# A minibinder for a Phenylobacterium DUF4440 domain-containing protein

Target: MDGRQRGPRPGARPLRLLPLLLAAALIAPPAHAAAPRLTEAQARAFAQKQEAAWNARDLDGYFALFTRDAVFIDQTRDIKNGGMIPYGRSGLAQAKAQAAKFLAGATSMERGVVDKVEIAADGRSARLIGREVTTIQSKGRTRRACADTEQTLVQVGGEIRSKGQTDTITRCR

Starting binder: MRRDDRDEDRENAQNLIRFLSRYLEALRSGEVSREDMSAVLIRPRKSGAFARFYPALAREFPPSSIVFILALL

The predicted pose of the binder on its target:
Amino acid sequence: MDGRQRGPRPGARPLRLLPLLLAAALIAPPAHAAAPRLTEAQARAFAQKQEAAWNARDLDGYFALFTRDAVFIDQTRDIKNGGMIPYGRSGLAQAKAQAAKFLAGATSMERGVVDKVEIAADGRSARLIGREVTTIQSKGRTRRACADTEQTLVQVGGEIRSKGQTDTITRCR
Amino acid sequence: MRRDDRDEDRENAQNLIRFLSRYLEALRSGEVSREDMSAVLIRPRKSGAFARFYPALAREFPPSSIVFILALL
Repeated sequence: MDGRQRGPRPGARPLRLLPLLLAAALIAPPAHAAAPRLTEAQARAFAQKQEAAWNARDLDGYFALFTRDAVFIDQTRDIKNGGMIPYGRSGLAQAKAQAAKFLAGATSMERGVVDKVEIAADGRSARLIGREVTTIQSKGRTRRACADTEQTLVQVGGEIRSKGQTDTITRCR
Repeated sequence: MRRDDRDEDRENAQNLIRFLSRYLEALRSGEVSREDMSAVLIRPRKSGAFARFYPALAREFPPSSIVFILALL
């Protein structure tokens, strides 16, 4: 009948010593630690990455730079009243399919300028306002198309992605 | 195809028709040149709007206008 003695000292010690305190330090980052802020340099570098992917005809790489819910808007001003005519609104899958059909019959080279970068107060998004010239060769002809451009960048899983792009037709001259 | 997509497509087609009607009228009146219109129309071609909404354009415009628009592209 030796169960009476002994045995293990009831949980007194050690041991528990609270090494538990160390674990707590590893699991509680400061509440004010936010994702790094988007910078103007990052936004401008992102725009260059987009342009390079399009100009390389890398449609998978180009459209991977957008969020899954991205919206693409093509619009022009009404000649009669100056009001906006949004003649094309597409989601990501539709925009990618349209781009593939277009590039199957054409070459397209874009050159853009980012005129302004507006970083949101919380640093979690950036609005890019700019212009682009697209040179298109098809059917033995070369055409130039110009637009004012706007897009919003966000971070998704530590990567910068665009929520889509709004292009407003402009004259090139 | 979802209902929201069909509503969006109808709106896009209506707006493309308005866009083309405005520019065709301006071309006929001399307000814009053929070069100006050709430069403007390449954006809808790039977006695939002509191919996607062709049935609506064919219902709205005479065949001669459609051929004329396509010749500018």

All structures here are computer models, and every effect on binding is predicted from them rather than measured.

## Around the target's D78 and R143

Round 1. What happens with Y23G/R45Q/L72N, in the binder's helices 1, 2 and 4?

Result: Predicted affinity is far lower, and the model cannot place the variant reliably. Originally, Y23 rests against target I79, R45 hydrogen-bonds to target S138, and the backbone of L72 bonds to target R143. Glycine removes a ring and may weaken the helix, but any of these mutations could be responsible. The starting design remains the incumbent, the best so far.

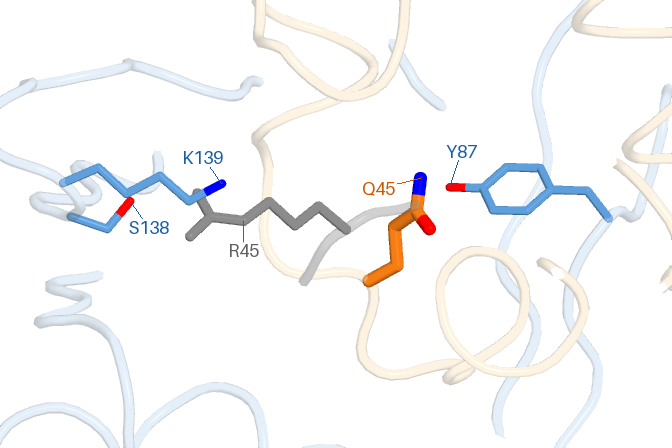
R45Q, laid onto the earlier pose, near target Y87, S138 and K139, with the old side chain gray, the new one orange and target residues blue. Dashes in these pictures mark polar contacts in a single prediction; the description keeps to bonds found in a majority of the models.

Round 2. What does S38H do in helix 2?

Result: Predicted affinity is essentially unchanged. Histidine keeps serine's hydrogen bond to target R143 and also leans against that arginine. The added contact brings no evident gain, so S38 stays.

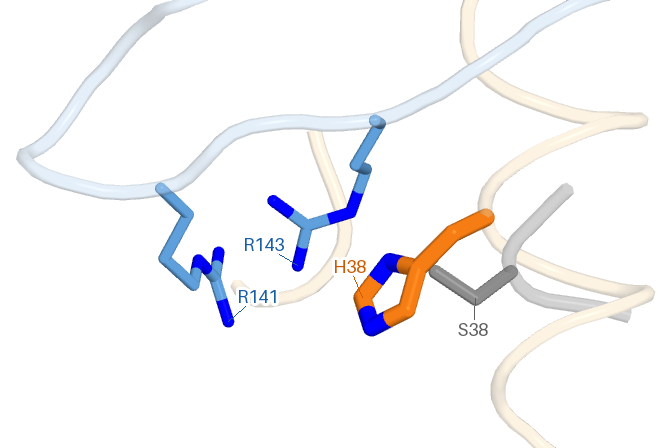
S38H with target R141 and R143.

Round 3. How does R22I fare in helix 1?

Result: By the model, the variant is about as likely to bind. Arginine forms a salt bridge with target D78 and lies along target K80, whereas isoleucine touches target D78 and I79 without a charge. Binder R18 takes over the salt bridge, which may cushion the loss. The incumbent stands.

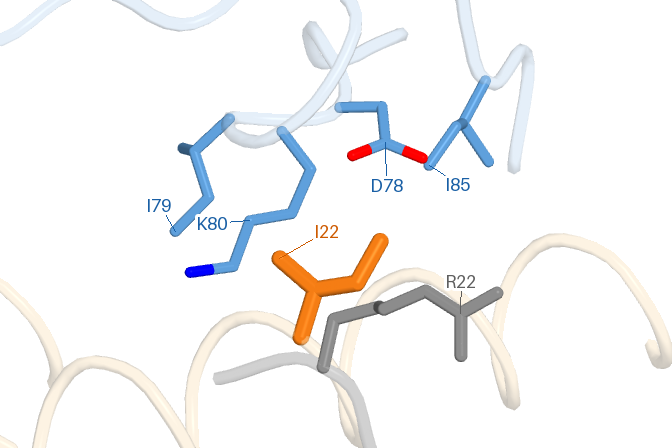
R22I with target D78, I79, K80 and I85.

Round 4. What about A71E, in helix 4?

Result: Predicted affinity is higher, and A71E is carried forward. The contacts do not readily explain this: alanine's backbone bonds to target R141, while glutamate only grazes that residue here. Elsewhere, binder A49 settles against target Y87. Longer-range attraction to the target's basic K139, R141 and R143 is one possibility.

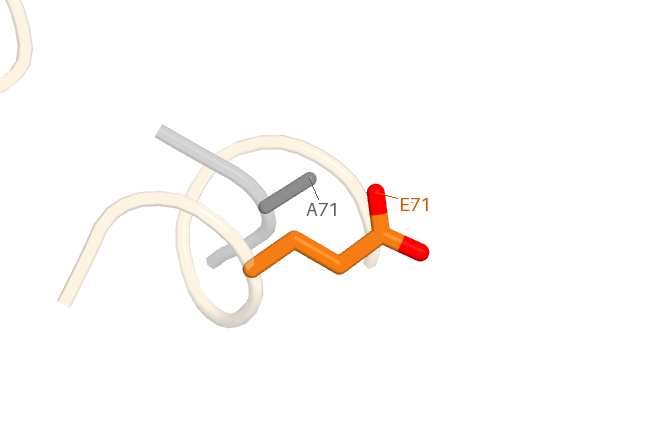
A71E, with no target residue near enough to draw.

## Helix 2 and its neighbours

Round 5. Is N12E/K46R/L73W, in helix 1, helix 2 and the tail, more or less likely to bind?

Result: Less likely, by the model, so it is set aside. E12 keeps asparagine's contacts with target Y87 and G88 and bonds to the backbone of target R89, but binder E8 stops lying against R89. R46 retains lysine's contacts with target W54, F102 and E110, adding a salt bridge to target E132. The backbone bond at position 73 moves from target R141 to R143. These contacts reveal no clear culprit, and extra polar bonds evidently do not guarantee a gain.

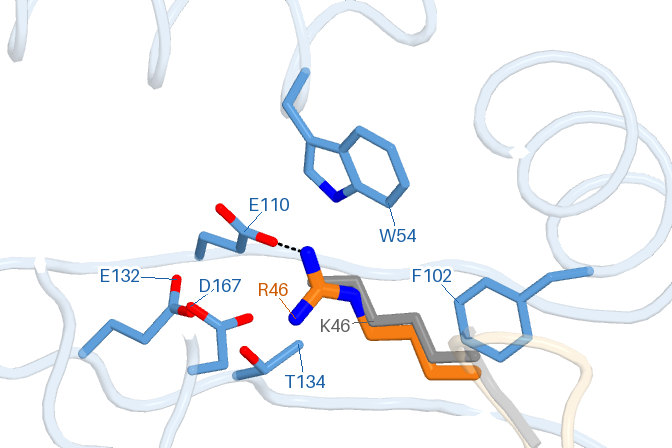
K46R with target W54, F102, E110, E132, T134 and D167.

Round 6. What follows from I42D/A49W/F53I, in helices 2 and 3?

Result: Predicted affinity falls sharply, with no trustworthy pose, and the incumbent holds. Binder I42 ordinarily nestles against target I136, R143 and A145, a largely nonpolar surface where aspartate would probably pay to shed its water. Tryptophan may also crowd target Y87, which A49 touches and F53 only brushes. Neither explanation is tested alone.

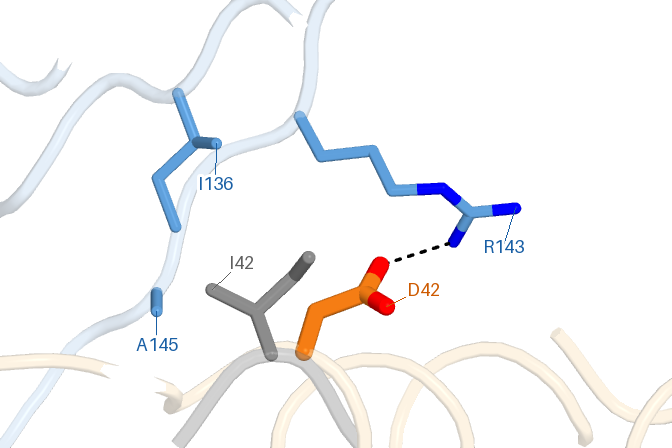
I42D with target I136, R143 and A145.

Round 7. Where does R18H/K46M/L72I, in helices 1, 2 and 4, leave the design?

Result: Predicted affinity is about level, and the incumbent stays. H18 keeps arginine's contact with target I85 and hydrogen-bonds to target D78, while I72 preserves the backbone bond to target R143. M46 gives up lysine's contacts with target W54, F102 and E110 and meets target Y87 instead. The pose shifts, bringing binder P44 against W54 and F102, which perhaps compensates.

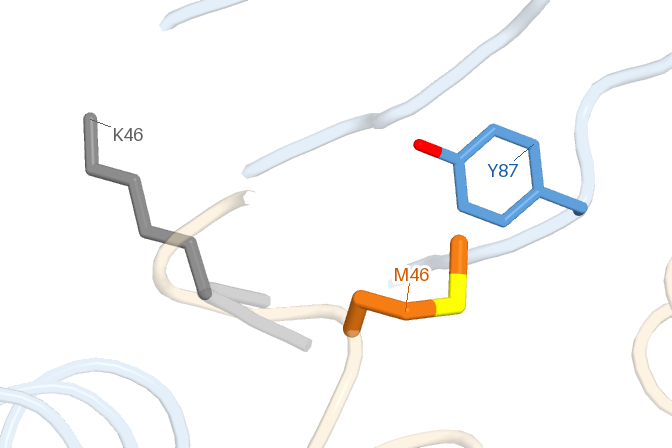
K46M with target Y87, the old binder laid onto the new pose.

Round 8. How does L16M/R45K/L72S, across the same helices, compare?

Result: The model makes it less likely to bind, and it is dropped. M16 touches target Y87 as leucine does. K45 keeps arginine's hydrogen bond to target S138 and adds contact with target F102. However, S72 loses the backbone bond to target R143, and binder I42 slips off that residue. Loosening around R143 is a plausible cause, though not an isolated one.

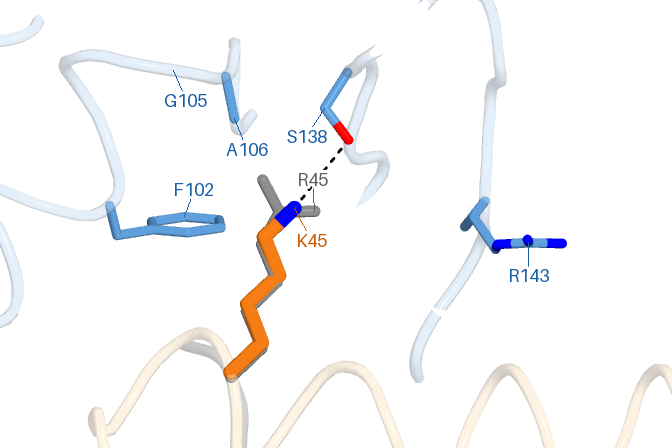
R45K with target F102, G105, A106, S138 and R143.

Round 9. What comes of placing aromatics in helices 1 and 2 with R22F/P44F/S47W?

Result: The variant is far less likely to bind, by the model, which finds no dependable arrangement. In the incumbent, R22 pairs with target D78, P44 sits against target Y87, and S47 skims target D74, Y87 and Q98. Since R22I is tolerated, losing R22's charge seems an insufficient explanation, and crowding by the rings is more plausible. None is kept.

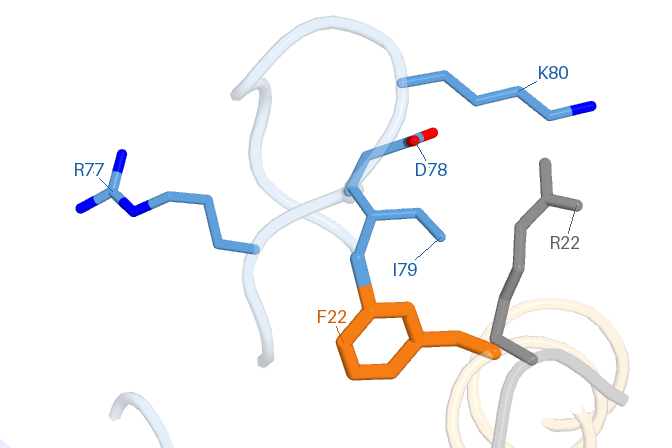
R22F with target R77, D78, I79 and K80.

Round 10. What is the effect of A26S/A49S/A51G, in helices 1 and 3?

Result: Predicted affinity is lower, so the alanines stay. Position 26 grazes target I79 either way, and position 51 has no lasting target contact. S49 leaves target Y87, and as the pose shifts, binder N12 and L16 leave it too, although V40 moves in. Serine and glycine favor helices less than alanine does, which might contribute.

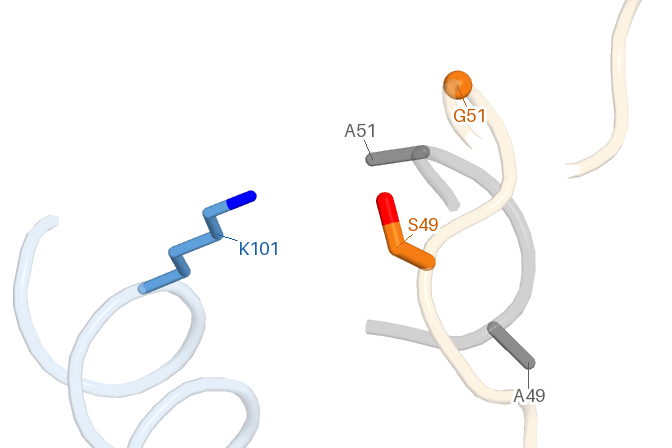
A49S and A51G with target K101, the old binder laid onto the new pose.

## Around the target's R141, R144 and R171

Round 11. What does A39E/P44V/L73M do in helix 2 and the tail?

Result: Predicted affinity is far higher, making this the incumbent. Where A39 hardly reaches target R144 and A145, E39 forms a salt bridge with R144 and touches target C172, hydrogen-bonding to its backbone. V44 keeps proline's contact with target Y87 and can supply the backbone hydrogen that proline lacks. M73 moves its backbone bond from target R141 to R143, but W73 does so too in a losing variant. Elsewhere, binder R18 pairs with target D78, and binder F19 gains target I85. E39's charge pairing is an attractive explanation, but the credit belongs to the set.

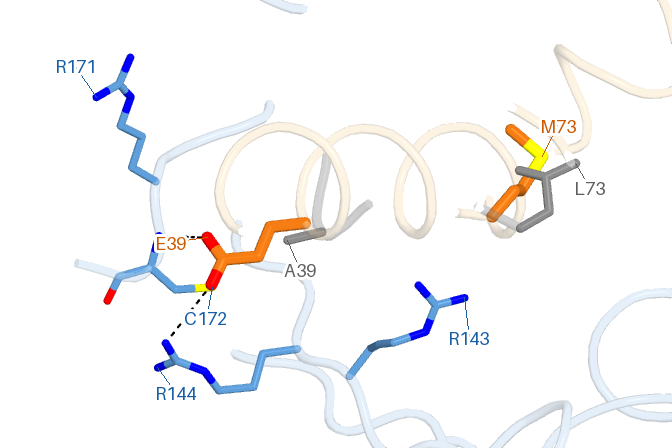
A39E and L73M with target R143, R144, R171 and C172.

Round 12. Does L70M, in helix 4, make a difference?

Result: Hardly any to predicted affinity, so L70 stays. Both residues bond to target K139 through the backbone, which methionine offers just as leucine does. Binder R18's salt bridge to target D78 disappears without evident cost.

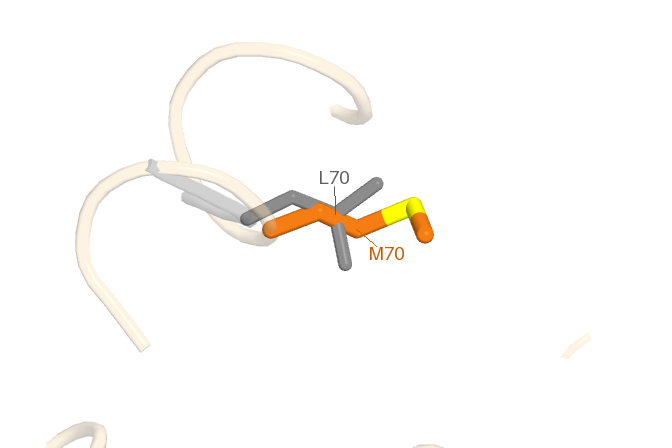
L70M, with no target residue within drawing range.

Round 13. What happens with R18L/D36E/R52A, in helices 1, 2 and 3?

Result: The modelled likelihood of binding holds steady, as does the incumbent. L18 still touches target I85 but cannot form a salt bridge with target D78. E36 preserves aspartate's pairing with target R171. A52 loses arginine's hydrogen bonds to target Q94 and the R89 backbone. The lost bonds appear dispensable, unless other changes offset them.

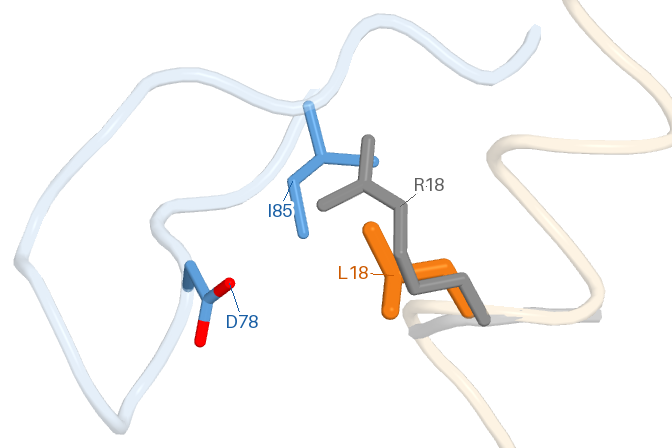
R18L with target D78 and I85.

Round 14. How does D7E/F53Y/L72K, in helices 1, 3 and 4, fare?

Result: Predicted affinity is much the same, and nothing is adopted. Position 7 still has no stable target contact, Y53 brushes target Y87 as phenylalanine does, and K72 retains the backbone bond to target R143. Binder E71's backbone bond, present in the incumbent, switches from target R141 to K139.

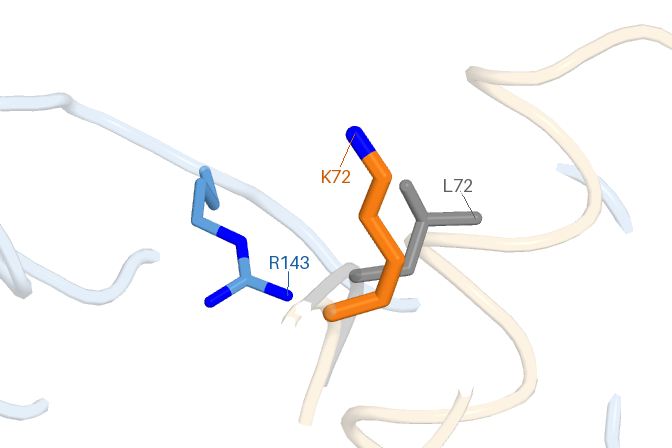
L72K with target R143.

Round 15. What does L72K do alone?

Result: Again, predicted affinity scarcely moves, and L72 stays. Lysine brings positive charge near target R141, but the backbone bond to target R143 survives. Leucine, isoleucine and lysine all keep that bond, whereas serine does not, suggesting that backbone placement matters more here than side-chain charge.

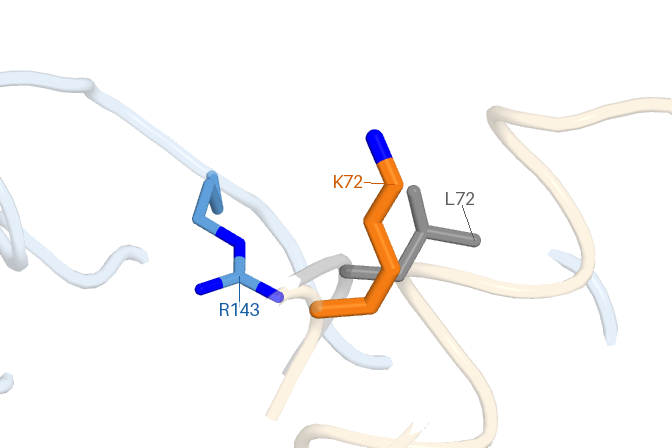
L72K as the sole mutation, with target R143.

## The whole interface

The best design comes from round 11 and carries A39E/P44V/A71E/L73M. Its modelled interface is confident, and its predicted affinity is far higher than the starting binder's.

Final binder: MRRDDRDEDRENAQNLIRFLSRYLEALRSGEVSREDMSEVLIRVRKSGAFARFYPALAREFPPSSIVFILELM

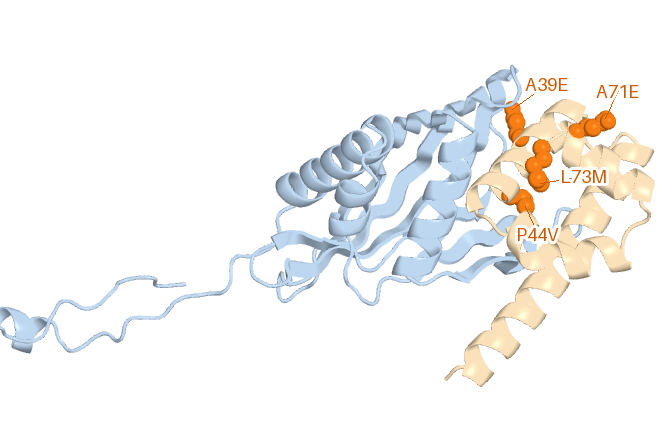
The final complex, with the target pale blue, the binder pale orange and side chains that differ from the start as orange spheres.

What does this target want? The predictions favor nonpolar contact around target Y87, supplied by binder L16, F19, V44 and a small A49, with hydrophobic I42 against target I136 and A145 and Y23 against target I79. They favor acids facing target arginines: E39 at R144, aspartate or glutamate at position 36 for R171, and glutamate at 71, the only mutation to help when tried alone.

The best model also pairs binder R43 with target E132 and D167 and binder E8 with target R89, though neither position is varied. Binder K46 pairs with target E110 but seems replaceable. Positions 70 to 73 bond to target K139, R141 and R143 through the backbone, so residues that preserve this placement look suitable. Positions 18 and 38 tolerate the substitutions tried.

With the caution that these fail only in combinations, the predictions argue against a charge at 42, bulky aromatics at 22, 44, 47, 49 or 73, replacing R45, small polar residues at 49 or 72, and serine or glycine in place of helical Y23, A26 or A51.